# Editing a minibinder against holo-[acyl-carrier-protein] synthase

The surface this binder covers on Streptomyces holo-[acyl-carrier-protein] synthase spans helices, a short stretch of strand and neighbouring loops, mixing hydrophobic side chains with charged ones. The binder, a 77-residue miniprotein, meets it mainly through its first and third helices.

Target sequence: MSTGFDLQSVTELREKRHLLASGALFTERERAHCRARPVPDASLAGLFAAKEAFVKALSSLGGGPAHTFPEVEVVHGPAGQPRFRLHGELAAWCGERRIDVELSISHTGDLAGAVVVLLAGTASDGPAGPAGDGLASDRRDTP

Starting binder sequence: SEEARRLYVEAVKWVIEKRKRELKAKAAYLRAVGGGGEARAIIAEIERILRELDEVRKGVPADPRQALKETLQLYRV

This is the structural model for those sequences.
């Protein structure tokens, strides 16, 4: 398990308006979603904090492949719940390692924050007892 | 395009400056609470990372993927 956390000032984000509009940081889908929110700049700050928290979580895991900010895309489910949609080599890298990514975003006042949790390999019942043959996949198939 | 590349380089530099501010605040906090030898070791590592960030900022690659990758090791504290 690896975690990342980041805070982003909405005021500071507003000073970078030209970057926000440029595609350097966000996909058009992300920008369109945030434009529809009650406080668009706070929503954008939340997305940026999420991308930074993801980078921090990757660093704690020992790093990952090169990627760009839009390749760590935030999308929203029917109830508005944020999650990542990863693209490119980053998506393949996470898939090969069976990494699940959890994301939470919140904002209050001038701050937006995000927490990212990377969960690698749910391949076992966890603490499968050292003496147990709980993973007995080969033994179960013994003809 | 050249403009898209320039804007991406500017975005990476902003991320570097944001990380530098975060690290400086952490070092300032550690100095204020006076954690002894462990705090001094963390502060020393922060100072090394700040110098590394300054070097990365000077030579931000035009390739966005490489630019961001070079900052990953600088999140180690």
């Amino acid at each position: 398990m690896s975690t990342g956390f980041d805070l982003q000032s909405v005021t500071e984000l507003r000073e970078k308006r030209h970057l926000l509009a440029s595609g350097a940081l966000f996909t058009e889908r992300e920008r369109a979603h945030c434009r529809a929110r009650p406080v668009p700049d706070a929503s954008l700050a939340g997305l940026f904090a999420a991308k930074e928290a993801f980078v921090k979580a990757l660093s704690s895991l020992g790093g990952g492949p090169a990627h760009t900010f839009p390749e760590v895309e935030v999308v929203h489910g029917p109830a508005g719940q944020p999650r990542f949609r990863l693209h490119g080599e980053l998506a393949a890298w996470c898939g090969e390692r069976r990494i699940d990514v959890e994301l939470s975003i919140s904002h209050t006042g001038d701050l937006a924050g995000a927490v990212v949790v990377l969960l690698a390999g749910t391949a076992s019942d966890g603490p499968a007892g050292p003496a147990g043959d709980g993973l007995a996949s080969d033994r179960r198939d013994t003809p | 395009s050249e403009e898209a590349r320039r804007l991406y380089v500017e975005a990476v530099k902003w991320v570097i400056e944001k990380r530098k501010r975060e690290l400086k605040a952490k070092a300032a906090y550690l100095r204020a609470v006076g954690g002894g030898g462990e705090a001094r070791a963390i502060i020393a590592e922060i100072e090394r990372i700040l110098r590394e960030l300054d070097e990365v900022r000077k030579g931000v690659p035009a390739d966005p993927r490489q630019a961001l990758k070079e900052t990953l090791q600088l999140y180690r504290v």

Every structure here is predicted, and every binding outcome is computed from the modelled interface rather than measured. Each trial edits the running best, initially the starting design, and is compared with it.

1. Problem: In binder helix 1, L7 rests against target L19, and V15 against target F48 and F69. What does L7S/V15N do? Solution: The pair is predicted to be strongly deleterious. No reliable bound arrangement emerges. Making two hydrophobic contacts polar probably weakens the packing, though the edits' effects cannot be separated.

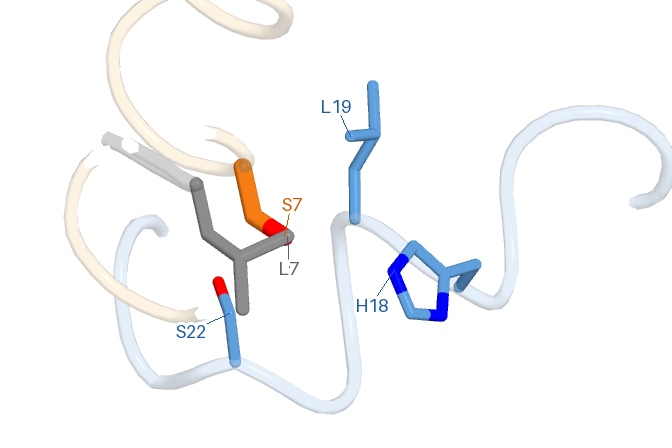
L7S near target H18, L19 and S22, with the old side chain gray, the new one orange and target residues blue. Here and below, any dashes link polar atoms that lie close in one sampled model; some don't hold up in repeat predictions, and the text doesn't count them.

2. Problem: Binder L68, in helix 3, lies against the target loop at H67, T68 and F69. How does L68N fare? Solution: It is predicted to be neutral and is not kept. The asparagine still touches F69 and hydrogen-bonds to the H67 backbone, which may offset the lost packing.

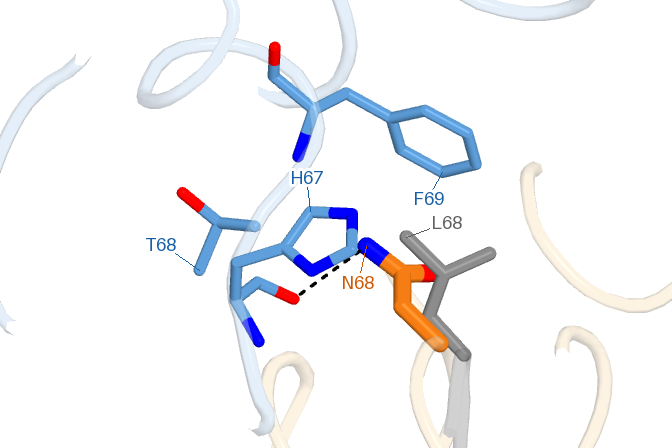
L68N beside target H67, T68 and F69.

3. Problem: Binder W14, in helix 1, nestles among target E12, L13, K16 and F48 and hydrogen-bonds to E12. What happens with W14K? Solution: The edit is predicted to be strongly deleterious. The binder can no longer be placed with confidence. Lysine could in principle pair with E12, but probably cannot fill the space of a broad aromatic ring.

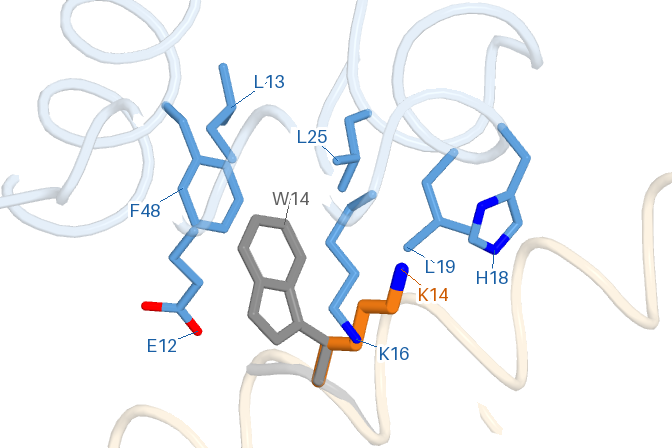
W14K laid onto the earlier design's pose, with target E12, L13, K16, H18, L19, L25 and F48.

4. Problem: What if L68S puts a small hydroxyl side chain where the binder's leucine meets target H67, T68 and F69? Solution: This is predicted to be neutral, so leucine stays. Serine hydrogen-bonds to the H67 backbone, and binder L72 gains contact with target L58. As with asparagine, a polar bond seems able to stand in for bulk.

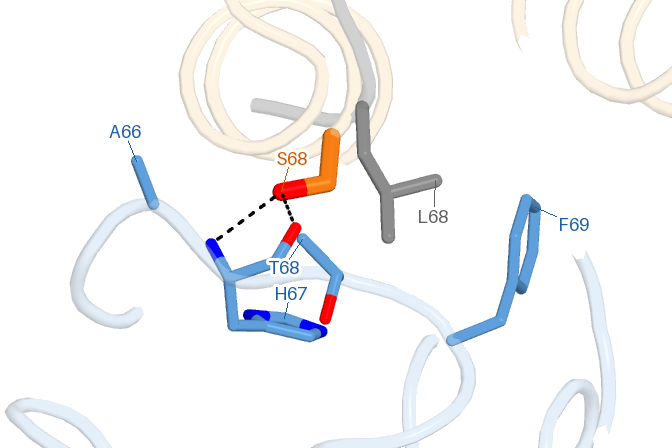
L68S with target A66, H67, T68 and F69.

5. Problem: Binder R21, in helix 1, forms a salt bridge with target E12. What is the effect of R21L? Solution: It is predicted to be strongly beneficial and enters the running best. The leucine makes no steady target contact. Elsewhere, binder Y8 trades target T68 for S22 and G23, binder W14 gains target L19 as binder L7 loses it, and binder K18 loses its salt bridge to target D6. The binder may be settling differently, but these contacts do not clearly explain the gain.

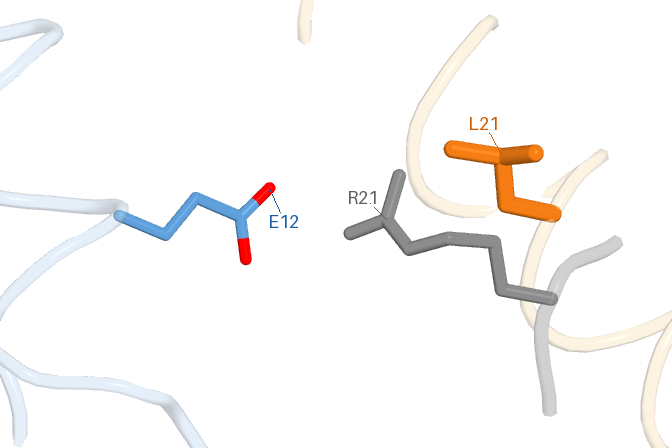
R21L and target E12.

6. Problem: Binder A4, early in helix 1, has no consistent contact with the target. How does A4R do? Solution: The edit is predicted to be strongly deleterious and is set aside. Arginine only grazes target S22, while binder Q73 loses contact with target A66. These small changes leave the size of the drop unexplained.

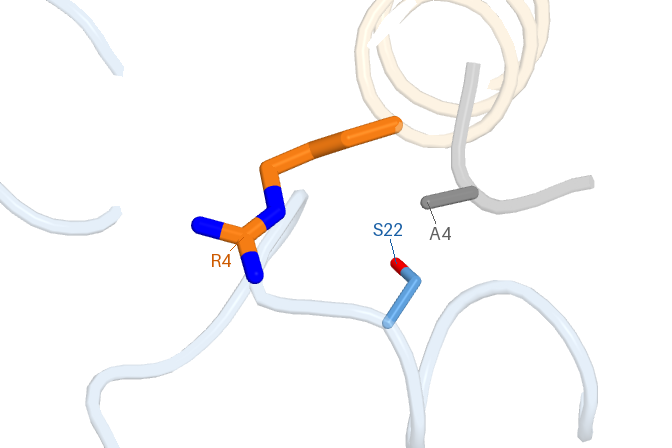
A4R and target S22.

7. Problem: Binder L68 now sits against target T68 and F69. What does L68E bring? Solution: Glutamate is predicted to be strongly deleterious. It retains only T68, while binder Y8 leaves target S22 and G23, and binder W14 loses its packing against target E12. Since uncharged polar residues are tolerated here in the starting design, the likely cost is a negative charge beside the hydrophobic F69.

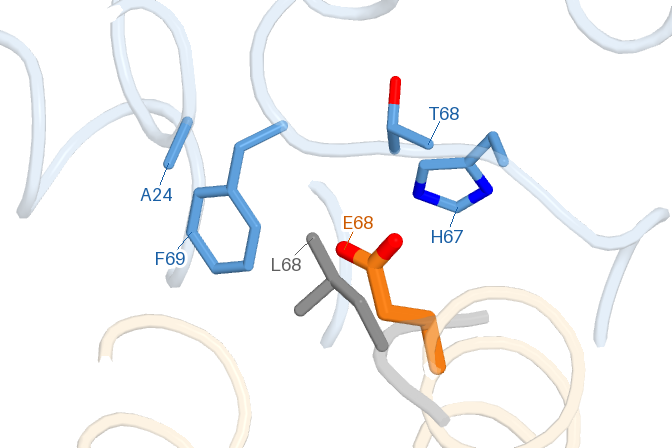
L68E with target A24, H67, T68 and F69.

8. Problem: In the running best, binder R65 in helix 3 just brushes target T68. What follows from R65V? Solution: The edit is predicted to be beneficial and is carried forward alongside R21L. Valine touches T68 just as lightly, and binder W14 loses target L19. Shedding a long, charged side chain that does little may help, but no new contact accounts for the improvement.

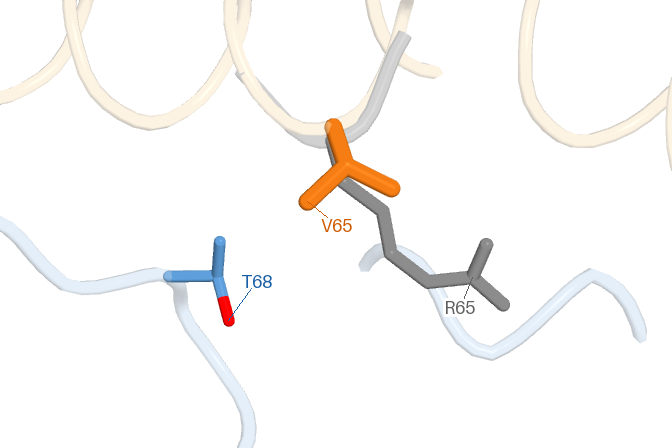
R65V and target T68.

9. Problem: Binder E10, in helix 1, leans on target L19. Does E10S change anything? Solution: It is predicted to be neutral, leaving the running best unchanged. Serine scarcely reaches L19, and binder Y75 loses a backbone hydrogen bond to target S59. Neither interaction appears to contribute much.

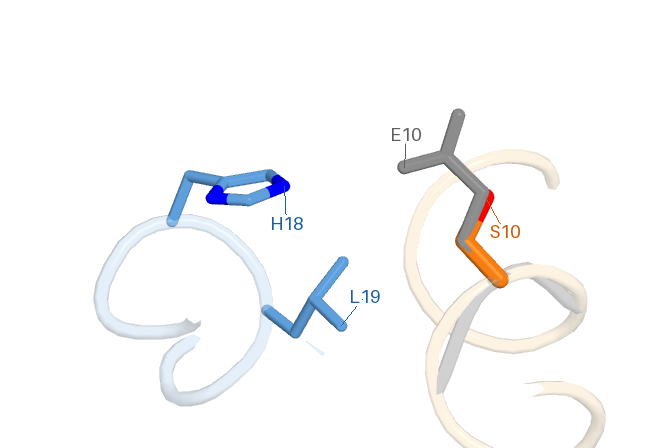
E10S near target H18 and L19.

10. Problem: Binder R19, in helix 1, sits near the similarly charged target K56, while binder K69, in helix 3, lies along target A66, H67 and T68. How does R19S/K69N fare? Solution: Together the edits are predicted to be strongly deleterious. Serine has no lasting contact, and asparagine keeps A66 and hydrogen-bonds to the H67 backbone. Binder W14 loses target L13, binder L68 loses target F69, and binder Y75 loses its hydrogen bond to target E52. This wider loosening may be the cause, but it cannot be assigned to either edit.

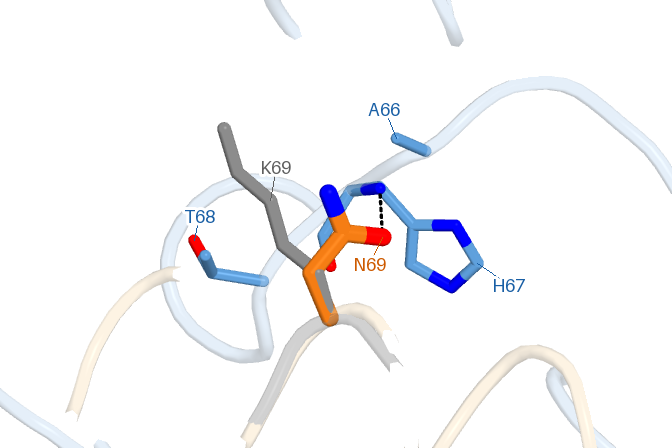
K69N beside target A66, H67 and T68.

11. Problem: What if R19D reverses the binder's positive charge near target K56? Solution: The reversal is predicted to be strongly deleterious. Aspartate ends up near another acid, target E52, and binder Y75 loses both its packing and its hydrogen bond with E52. That bond disappears in both trials that replace R19, suggesting that arginine helps maintain the local arrangement despite the nearby lysine.

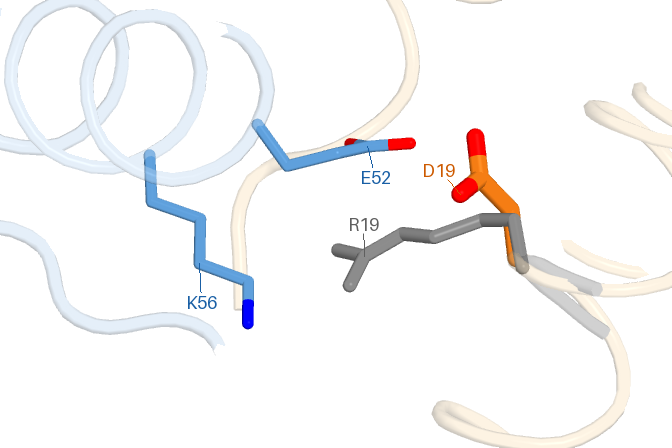
R19D with target E52 and K56.

12. Problem: Binder L72, in helix 3, contacts target V55, H67, T68 and F69. What does L72F do? Solution: The larger side chain is predicted to be neutral and is not adopted. Phenylalanine meets the same residues, and binder W14 regains target L19. The site seems to have room for a ring without rewarding it.

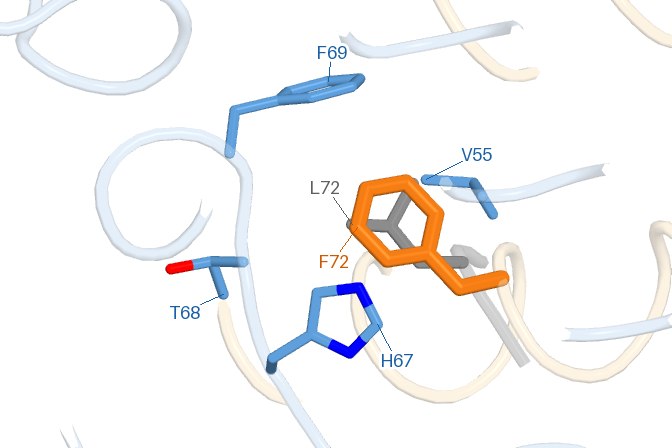
L72F among target V55, H67, T68 and F69.

13. Problem: With binder E10 resting on target L19, what comes of the hydrophobic edit E10M? Solution: Methionine is predicted to be neutral, and glutamate stays. The L19 contact persists. Taken with the serine result, this suggests that neither charge nor length matters much here.

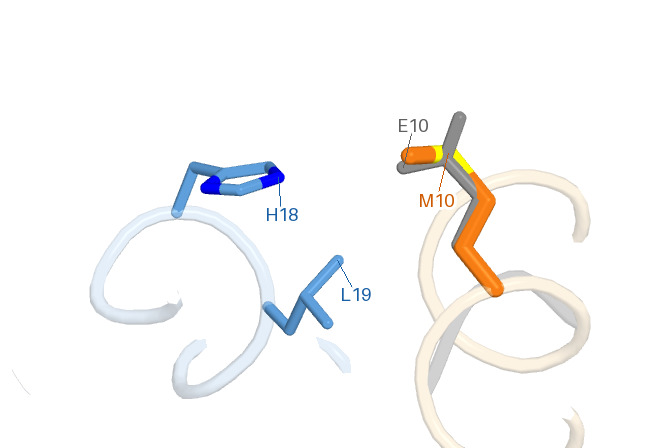
E10M near target H18 and L19.

14. Problem: Binder W14 now contacts target E12, L13, K16, L25 and F48, still hydrogen-bonding to E12. How does W14N do? Solution: It is predicted to be strongly deleterious. The modelled complex has no dependable arrangement. Asparagine and lysine can both donate hydrogen bonds, so what they lack is probably tryptophan's large nonpolar surface.

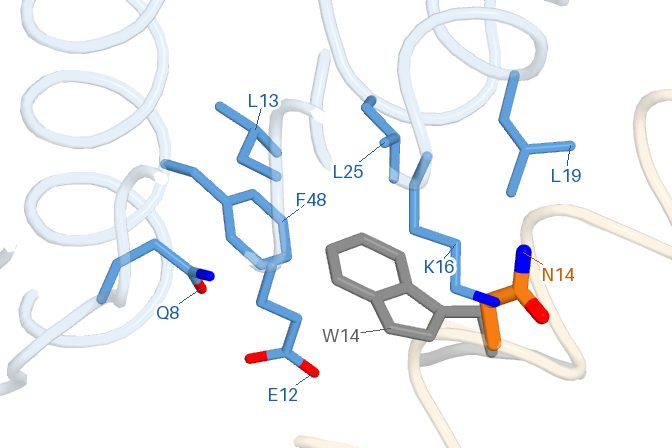
W14N laid onto the earlier design's pose, with target Q8, E12, L13, K16, L19, L25 and F48.

15. Problem: Binder L7 now lies against target H18 and S22. What is the effect of L7Q? Solution: The edit is predicted to be neutral and is not retained. Glutamine hydrogen-bonds to the H18 backbone, apparently a fair exchange for the packing. This hints that V15N matters more in trial 1, although serine is shorter than glutamine and L7S is never tested alone.

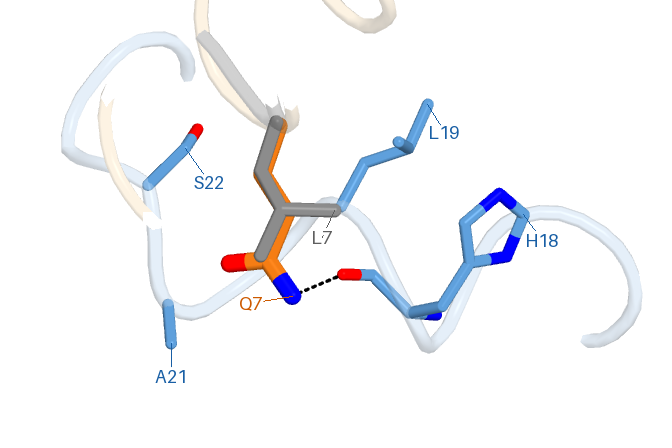
L7Q with target H18, L19, A21 and S22.

16. Problem: Binder A11, in helix 1, touches target L19. What happens when A11M lengthens it? Solution: The change is predicted to be neutral, so alanine remains. Methionine reaches target L19, L20, A24 and L25, but binder W14 loses L25. The new packing may partly replace what the tryptophan already supplies.

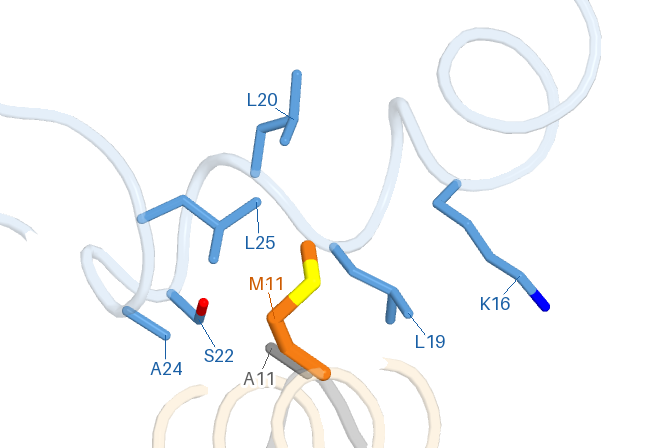
A11M among target K16, L19, L20, S22, A24 and L25.

17. Problem: Neither A4 nor L21 in binder helix 1 holds a steady target contact. What does A4R/L21R do? Solution: The pair is predicted to be beneficial and gives a new running best. Binder R4 lies against target S22 and hydrogen-bonds to its backbone, while salt bridges return from binder R21 to target E12 and from binder K18 to target D6. Polar contacts at well-separated points may steady the helix. Neither edit earns the credit alone: trials 5 and 6 disfavor each arginine separately, and both precede R65V.

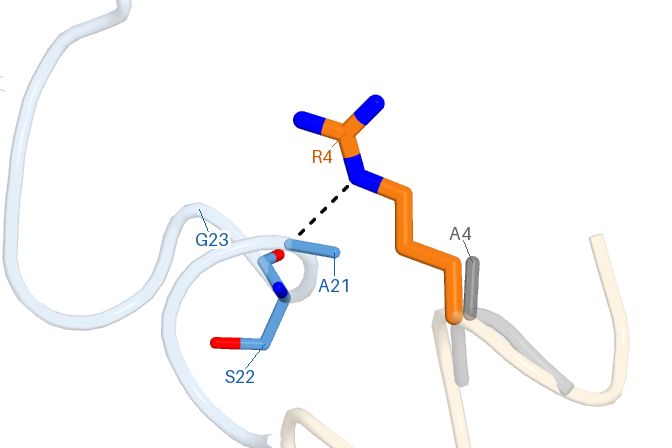
A4R near target A21, S22 and G23.

The design from trial 17 is the overall best and is predicted to bind far better than the start. With binder position 21 back to arginine, its net edits are A4R/R65V.

Final binder sequence: SEERRRLYVEAVKWVIEKRKRELKAKAAYLRAVGGGGEARAIIAEIERILRELDEVRKGVPADPVQALKETLQLYRV

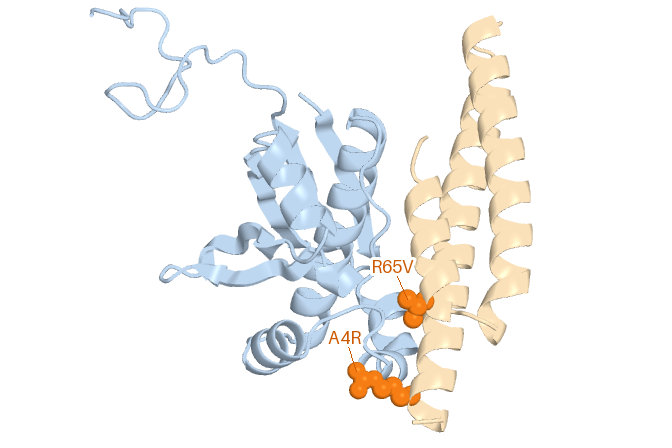
The whole final complex, with the target pale blue, the binder pale orange and side chains that differ from the start as orange spheres.

What does this target want from a binder? The predictions most clearly favor tryptophan at binder position 14, set against target L13, L25 and F48 and hydrogen-bonded to target E12. They also favor keeping binder R19, along with the bond from binder Y75 to target E52, and probably a hydrophobic residue at position 15. Against the target loop, binder position 72 accepts leucine or phenylalanine, and position 68 accepts leucine or a small, uncharged polar residue. Binder positions 7, 10 and 11 tolerate the single edits tried without gaining from them.

The predictions prefer valine to arginine at binder position 65, and on that background they favor arginines at 4 and 21 together. They disfavor lysine or asparagine at 14, acids at 19 or 68, and the pairs L7S/V15N and R19S/K69N. Arginine at 4 is also disfavored alongside binder L21 and R65, so its predicted value depends on the rest of the design.